# Refining a minibinder against an archaeal HAD family hydrolase

The target is a HAD family hydrolase from an unclassified archaeon, and the sequence used may be just one domain of it. The binder, a helical minibinder of 73 residues, sits where the two ends of the target chain come together.

Target sequence: MFKVIIFDLIGVFSEHYNEYSIFKTITSYKGTAKSLKAYVGHDYNKLLTGQSTELEFWNKLKKATNTRKSVDSLKKDFLKHFHPLFTYETFEKAKNNFKTALCSNFVNSWWLYLKNKFKLSFDYEVLSSSLKIMKPSEQMYLSVPNFFKIRPSDCAYVSDEIEDIEIARNLGMKTIFIPGESKECRIADYYYKNVQELLEVLS

Starting design: QRTSLRDLEMLAFVALVRAKKQNAGRDPLSFTRADLYAGRATSGPNRYLRRRGEPGRAPEVVELMRRQIRAAA

Predicted complex (target, then binder):
């Protein structure tokens, strides 16, 4: 059925969130999360695709919000919002049976922090900030089977986003939907309540 | 809440992956039902089904493992 399991990070191993709501909270920004997105969203997308540095982004967020917090404090407070939705033991047991990959629109230094905090390890890790492209570009998804020298049909893609499931399915991957904020996906091959249940099945 | 056929097929697939690793070097077409139960190949599926109140469905998982072996031949 499949040889490699590809996971998204946010909404799977950690709860889904709106980054701009977190940015608003950690800076005490008085406007809305939507207005903050309008202000720094372009800069955030540059960071996510490795087109700018993390320091450049945090400084622009400071300017947009007038926060007096240091860059180090902002980063620390931001990363505190990520909590594991799985147990380490169950994840390690699943890895004994399958090759695993991460495919995430995420920042490298943030991943290094979470990797250590969550004790996550994958056989191949694809971050948008490293590849300099991001989902929903098909090349993000295809980078995993290309790395392992296998067909997309030999991969299972795990996500909480319907768009990811649609794209992975169209590429010929098996699809596994983990319910996020929306539970209306009907096009996936498999459905689990959360990643912990999936990992128990895979163990 | 009953475990779906698709979920049983996934459980069977994972158990088969484990059985193949435990029996490295044997042709899966030669596996008996006892070979499929041997070791810890079905311990995960059995635990999952037990937690769901469905321990009597373990034979269905083994039959699905056999179907998957035949389909791959």
């Amino acid at each position: 059925m499949f040889k490699v399991i590809i996971f998204d990070l946010i909404g799977v191993f950690s709860e889904h969130y709106n980054e701009y709501s977190i940015f608003k909270t950690i800076t005490s920004y008085k406007g809305t999360a939507k207005s903050l997105k309008a202000y720094v969203g372009h800069d955030y997308n540059k960071l996510l695709t490795g087109q700018s540095t993390e320091l450049e982004f945090w400084n622009k967020l400071k300017k947009a919000t007038n926060t007096r917090k240091s860059v180090d404090s902002l980063k620390k407070d931001f990363l505190k919002h990520f909590h594991p939705l799985f147990t380490y033991e169950t994840f390690e047991k699943a890895k004994n049976n399958f090759k695993t990959a991460l495919c995430s629109n995420f920042v490298n230094s943030w991943w290094l922090y979470l990797k250590n905090k969550f004790k996550l390890s994958f056989d191949y890790e694809v971050l948008s900030s490293s590849l300099k492209i991001m989902k929903p570009s098909e090349q993000m998804y295809l980078s995993v089977p290309n790395f392992f020298k296998i067909r997309p049909s030999d991969c299972a893609y795990v996500s909480d986003e319907i768009e990811d499931i649609e794209i992975a399915r169209n590429l010929g991957m098996k699809t596994i939907f983990i319910p996020g904020e929306s539970k209306e996906c009907r096009i996936a091959d498999y459905y689990y309540k959360n990643v912990q249940e999936l990992l128990e099945v895979l163990s | 809440q009953r475990t779906s056929l698709r979920d049983l097929e996934m459980l069977a697939f994972v158990a088969l992956v484990r059985a193949k690793k435990q029996n490295a070097g044997r042709d899966p077409l030669s596996f008996t039902r006892a070979d499929l139960y041997a070791g810890r190949a079905t311990s995960g599926p059995n635990r999952y089904l037990r937690r769901r109140g469905e321990p009597g469905r373990a034979p269905e998982v083994v039959e699905l493992m056999r179907r998957q072996i035949r389909a791959a031949a």

The site includes the target's Met1 and Phe2, the stretch from Asn96 to Phe98, a loop and strand running from Asp189 to Tyr192, and the last helix, which leads to Ser203. Binder helices 1 and 3 face it.

All structures and effects on binding described here come from computer prediction, not from laboratory measurement. Each mutant is made from, and compared with, the best design so far, called the reference.

## 1. R18G and R52E

Grafting R18G and R52E onto the starting design greatly loosens its predicted grip. Binder Arg18, on helix 1, rests against target Asn97 and hydrogen-bonds to the Ser203 backbone, which glycine has no side chain to reach. Binder position 52, on helix 3, puts an acid near target Glu197. The mutant cannot be placed reliably, and either change could be responsible.

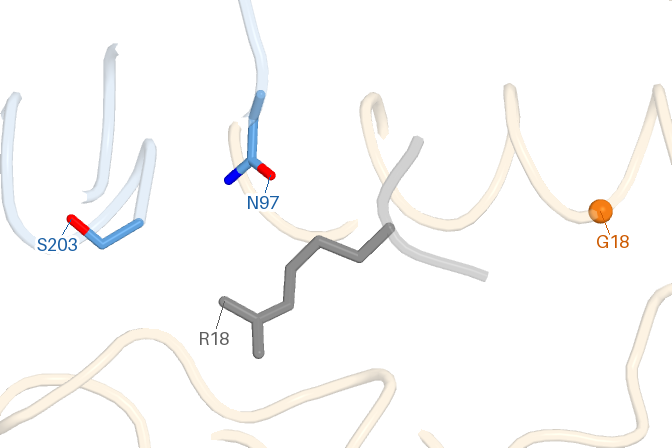
R18G superimposed on the reference pose near target Asn97 and Ser203, with the old side chain gray, the new residue orange and target residues blue. The close-ups each come from a single predicted structure, whose polar contacts are dashed; only those that persist from model to model count as bonds in the text.

## 2. V17I and R52K

It would seem that V17I with R52K leaves predicted affinity far lower. Binder Val17 lies against target Asn97 and Phe98, while binder Arg52 only grazes target Glu197. Isoleucine may crowd a snug spot, but with no dependable pose the contacts cannot explain why such conservative replacements cost so much.

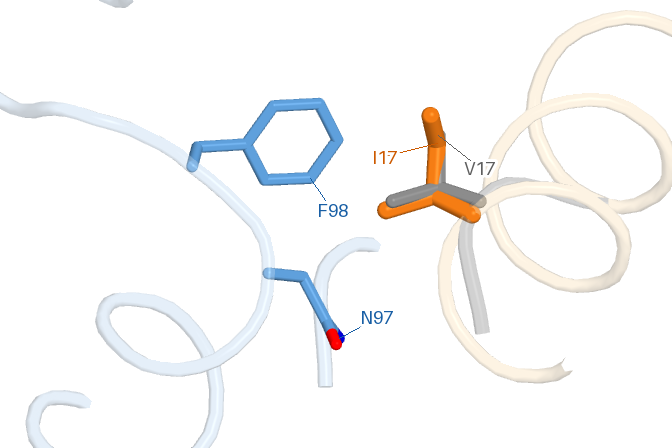
V17I beside target Asn97 and Phe98.

## 3. F13Y and K21P

Next come F13Y and K21P, and the mutant is modelled as a far looser binder, with no settled position. Binder Phe13 nestles among target Met1, Phe2 and Phe98, a greasy setting for an added hydroxyl. Binder Lys21 hydrogen-bonds to the target's Asn96 backbone; proline cannot do this and may also distort helix 1.

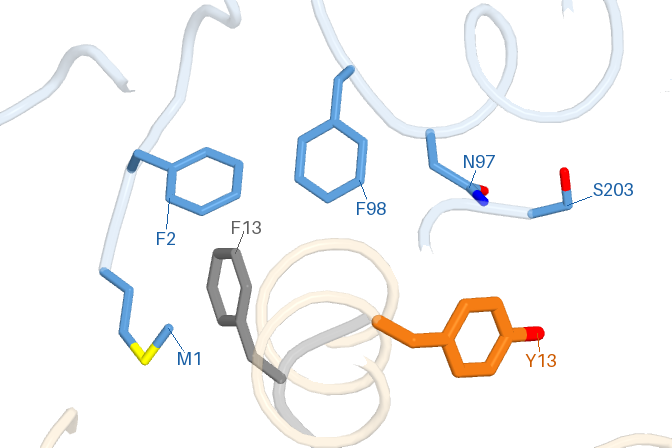
F13Y superimposed on the reference pose near target Met1, Phe2 and Phe98.

## 4. D7E and L11M

With D7E and L11M, the binder is predicted to hold the target less firmly. Binder residue 7 only brushes target Tyr191 and Tyr192, as either acid. Binder Leu11 leans on target Val201, whereas methionine hardly reaches it, so lost hydrophobic packing is the likelier cause.

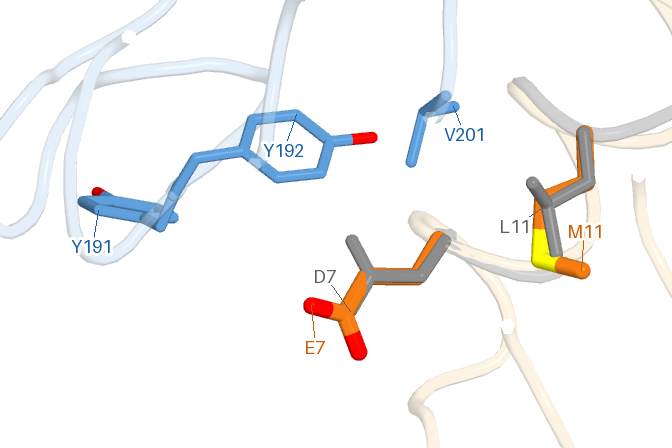
D7E and L11M with target Tyr191, Tyr192 and Val201.

## 5. R6Y and R18K

Introducing R6Y and R18K loosens the computed grip. Binder Arg6 lies along target Asp189 and Tyr190 and hydrogen-bonds to the Asp189 backbone; tyrosine keeps only the Tyr190 contact. Binder Lys18 preserves arginine's contact with target Asn97 and its bond to Ser203, which points to position 6 as the probable source of the loss.

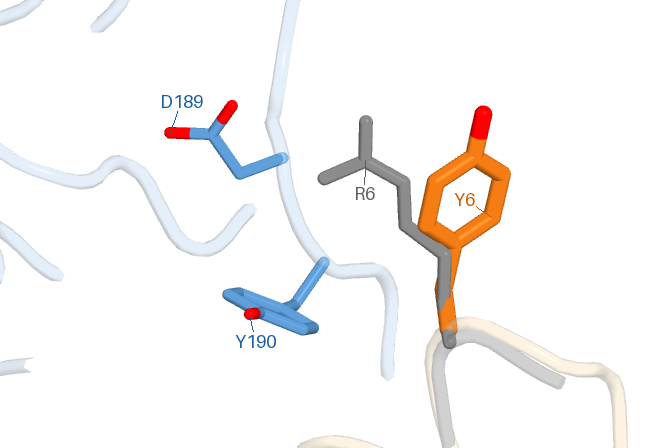
R6Y beside target Asp189 and Tyr190.

## 6. R18I and Y48A

R18I with Y48A appears to leave predicted affinity much lower, and no reliable pose emerges. Isoleucine cannot make binder Arg18's hydrogen bond to target Ser203. On helix 3, binder Tyr48 covers target Glu197 and Val201 and hydrogen-bonds to the glutamate, and alanine is presumably too small to substitute.

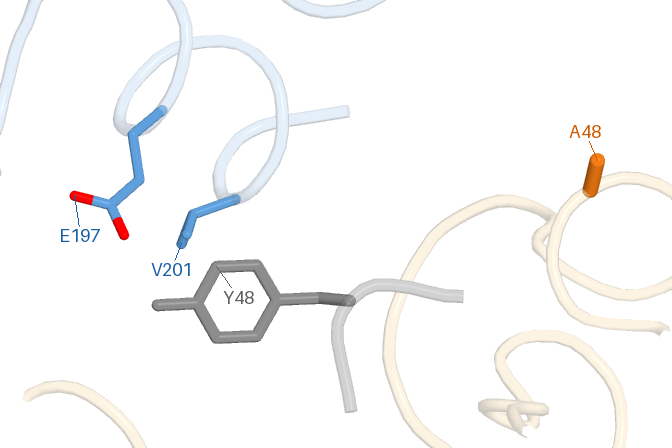
Y48A superimposed on the reference pose near target Glu197 and Val201.

## 7. L11N and Q68N

The replacements are now L11N and Q68N, and the result is predicted to bind far more loosely, with its placement uncertain. Asparagine puts a polar amide where binder Leu11 meets the nonpolar target Val201. That seems a greater insult than shortening binder Gln68, which only skims target Met1 from helix 4.

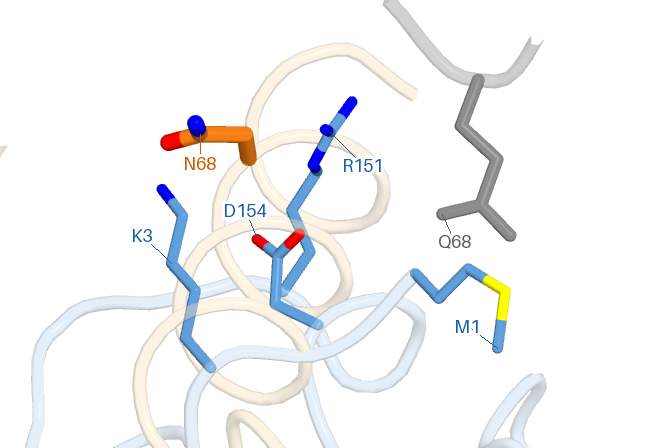
Q68N superimposed on the reference pose near target Met1, Lys3, Arg151 and Asp154.

## 8. R6E and V14Y

Carrying R6E and V14Y, the binder holds much less firmly in the model and finds no convincing pose. Glutamate at binder position 6 would face the like charge of target Asp189. Binder Val14 fits against target Phe98 and Leu202, where a tyrosine ring may simply lack room.

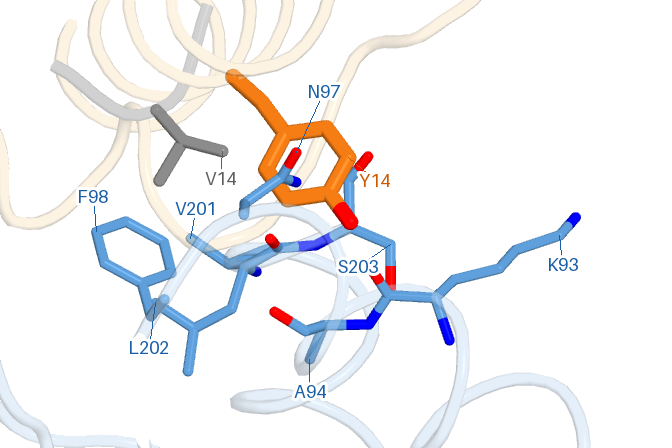
V14Y superimposed on the reference pose near target Phe98, Val201 and Leu202.

## 9. M10F and N46G

Grafting M10F and N46G onto the reference improves its predicted grip. Binder Met10 touches target Met1, Phe2, Tyr190 and Val201. Phenylalanine gives up Met1 but also reaches Ile176, Tyr192, Leu198 and Leu202, suggesting that the ring fills this hydrophobic pocket more completely. Binder residue 46 makes no lasting target contact in either form, although an indirect contribution cannot be excluded.

Elsewhere, binder Ser43 gains a hydrogen bond to target Ser203, and binder Arg47 no longer sits close to the similarly charged target Lys93, while binder Arg6 and Lys21 lose their bonds to the target backbone. This mutant becomes the reference.

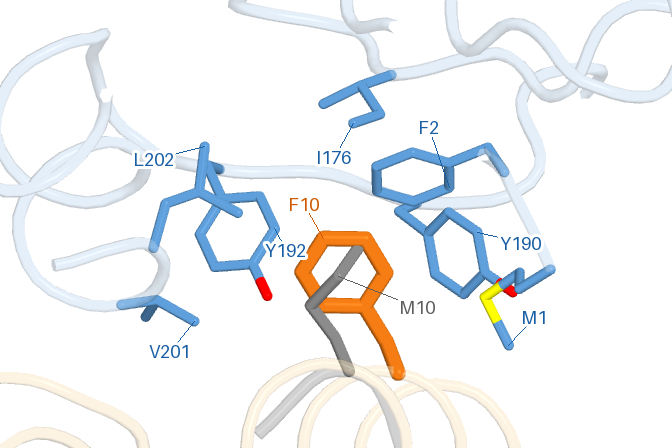
M10F among target Phe2, Ile176, Tyr190, Tyr192, Val201 and Leu202.

## 10. R18E and Q68F

It would seem that R18E with Q68F leaves computed affinity far lower, with no trustworthy pose. Binder Arg18 hydrogen-bonds to the backbone of target Ser203, and glutamate cannot act as the donor. Phenylalanine at binder position 68 adds bulk near target Met1, with effects that cannot be separated out.

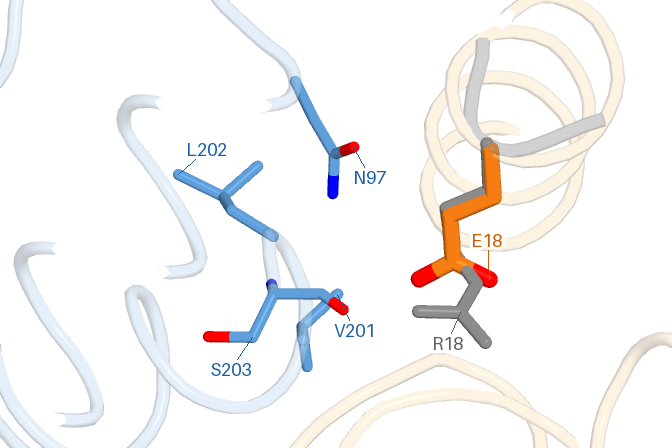
R18E superimposed on the reference pose near target Asn97 and Ser203.

## 11. R18T and Y48W

Evaluating R18T and Y48W gives a far looser predicted binder that cannot be positioned with confidence. Threonine is probably too short to replace binder Arg18 at target Ser203. Binder Tyr48 now rests on target Tyr192, Glu197 and Val201, and the wider tryptophan may not fit there.

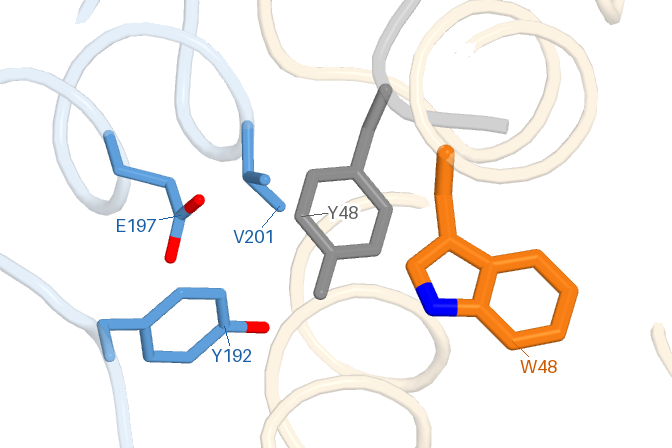
Y48W superimposed on the reference pose near target Tyr192, Glu197 and Val201.

## 12. R6A and F13H

With R6A and F13H, the binder is expected to hold far less firmly. Alanine forfeits the salt bridge that binder Arg6 makes to target Asp189 in this reference, and scarcely meets Tyr190. Binder His13 stays against target Met1 and Phe2 and hydrogen-bonds to the Phe2 backbone, but loses Phe98. The new bond apparently cannot offset the combined losses.

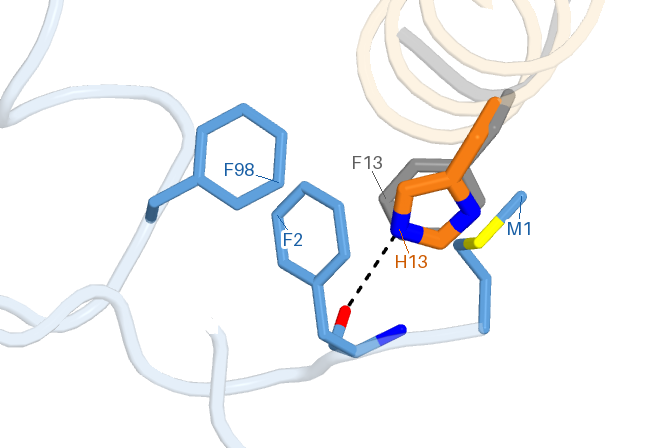
F13H beside target Met1, Phe2 and Phe98.

## 13. R6K and F10W

Adding R6K and F10W greatly loosens the modelled grip. Binder Lys6 keeps the salt bridge to target Asp189. Binder Trp10 hydrogen-bonds to target Tyr192 but loses Leu198, Val201 and Leu202, and binder Phe13 and Val17 slip off target Phe98 and Asn97, respectively. The larger ring probably pries helix 1 out of position.

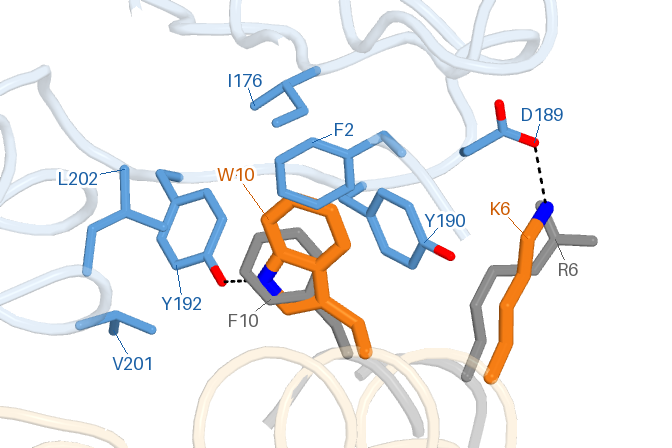
F10W and R6K with target Phe2, Asp189, Tyr190, Tyr192 and Val201.

## 14. G44N and R51Y

G44N with R51Y seems to leave predicted affinity much lower. Binder Gly44 makes a backbone-to-backbone hydrogen bond with target Glu200, and asparagine still bonds to that backbone. Tyrosine, however, abolishes binder Arg51's salt bridge to Glu200 and only grazes target Glu197. Binder Ser43 also loses its bond to target Ser203, though binder Lys21 regains target Asn96. Weaker anchoring of helix 3 is a plausible explanation.

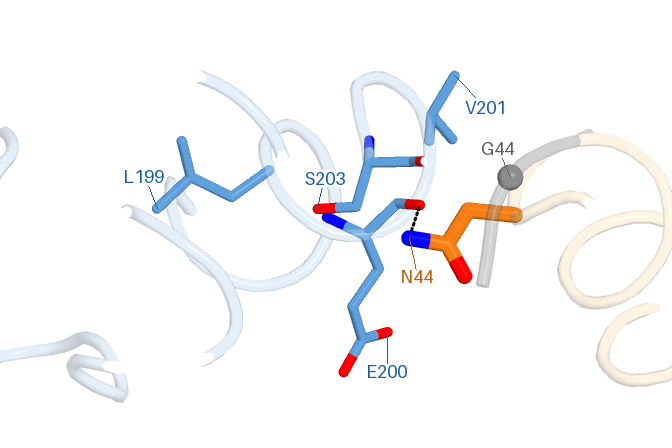
G44N near target Leu199, Glu200, Val201 and Ser203.

## 15. R6K and R40Y

Here R6K is paired with R40Y, and the mutant is predicted to be a far tighter binder. Binder Lys6 retains the salt bridge to target Asp189 and the contact with Tyr190, and adds a hydrogen bond to the Asp189 backbone. Binder residue 40, on helix 2, has no persistent target contact before or after.

The other edge of the interface rearranges too. Binder Arg18 trades its hydrogen bond to target Ser203 for one to Asn97, binder Lys21 bonds to the target's Asn96 backbone, and binder Gly44 takes over from Ser43 in bonding to target Ser203. Neither replacement is tested alone, so they share the credit, but the result strengthens the case against tryptophan in mutant 13. This mutant becomes the reference.

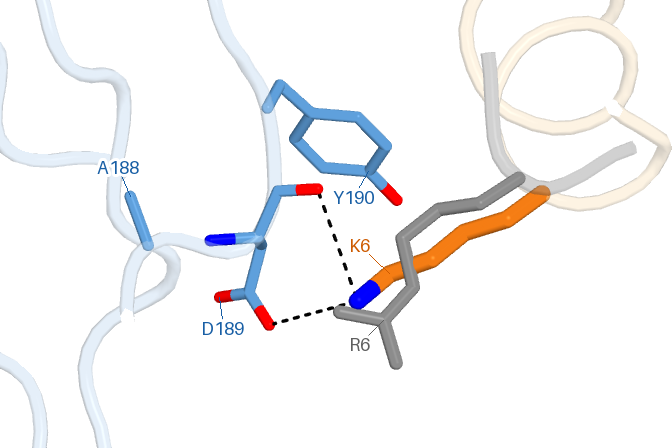
R6K beside target Ala188, Asp189 and Tyr190.

## 16. F10Y and P45A

With F10Y and P45A, the predicted hold is far weaker and the pose unresolved. Binder Phe10 is enclosed by target residues including Phe2, Ile176, Tyr190 and Val201, where burying a hydroxyl may be costly. Binder Pro45 hardly contacts target Val201, but could help shape helix 3.

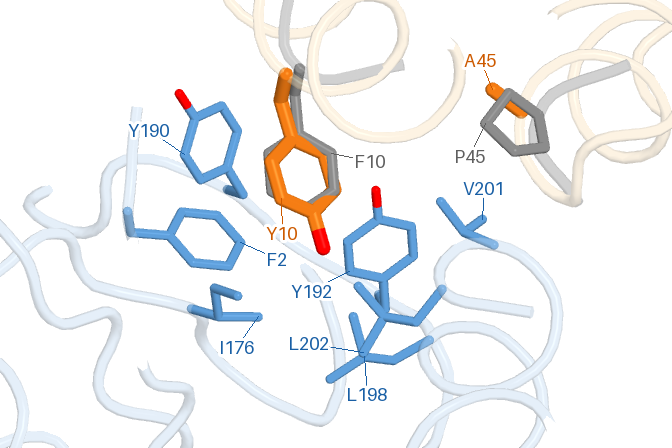
F10Y and P45A superimposed on the reference pose near target Phe2, Ile176, Tyr190 and Val201.

## 17. E9H and F13R

Grafting E9H and F13R onto the reference sharply loosens its computed grip. Binder residue 9 loses only a glancing contact with target Met1. Binder Arg13 still lies against target Met1 and Phe2 but, like histidine, misses Phe98, suggesting that this patch prefers a nonpolar ring. Binder Lys21 also displaces Arg18 as the hydrogen-bond partner of target Asn97.

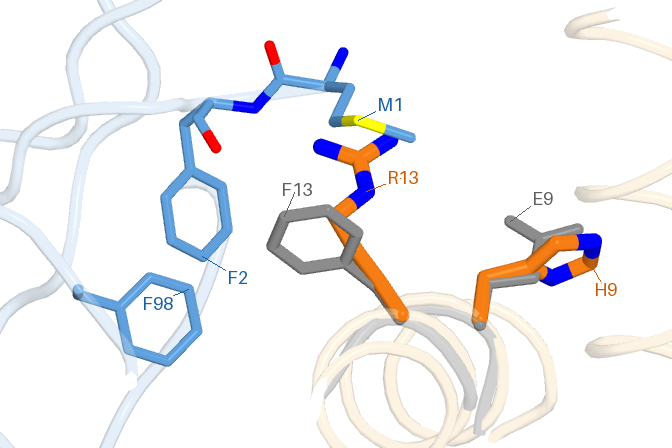
F13R and E9H with target Met1, Phe2 and Phe98.

## 18. P45Y and Y48F

It would seem that P45Y with Y48F leaves predicted affinity far lower. Binder Tyr45 only brushes target Glu200 and Val201, and binder Phe48 keeps tyrosine's contacts with target Tyr192, Glu197 and Val201. The contacts do not account for the drop; either the proline or the hydroxyl may matter.

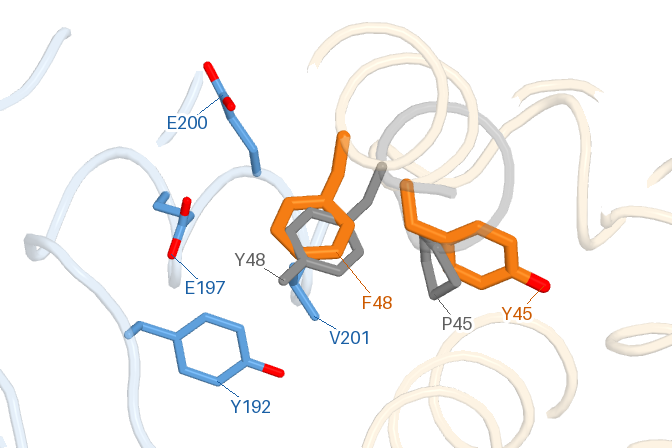
Y48F and P45Y with target Tyr192, Glu197, Glu200 and Val201.

## What this target wants from a binder

The best design is mutant 15, which carries R6K, M10F, R40Y and N46G. It is predicted to bind far better than the starting design, with a confidently modelled interface.

Final design: QRTSLKDLEFLAFVALVRAKKQNAGRDPLSFTRADLYAGYATSGPGRYLRRRGEPGRAPEVVELMRRQIRAAA

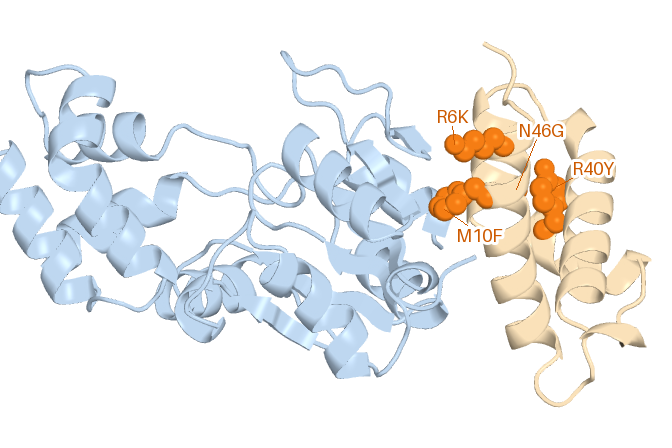
The final complex, with the target pale blue, the binder pale orange and side chains that differ from the start shown as orange spheres.

The predictions favor a closely fitted hydrophobic face on binder helix 1. Phenylalanine at position 10 fills the pocket around target Phe2, Ile176, Tyr190 and Val201, and another at 13 spans target Met1, Phe2 and Phe98. Binder Leu11, Val14 and Val17 complete the face.

Around it, they favor long, positively charged binder side chains: lysine at 6 for target Asp189, Arg18 and Lys21 for target Asn97 and Asn96, and Arg51 for target Glu200. On helix 3, the favored design keeps Gly44, Pro45 and Tyr48 along the target's last helix.

The predictions disfavor larger or more polar side chains in the hydrophobic face, even ones that add a hydrogen bond, and short or acidic residues at binder positions 6 and 18. Because every mutant carries paired replacements, each single-position preference remains an inference.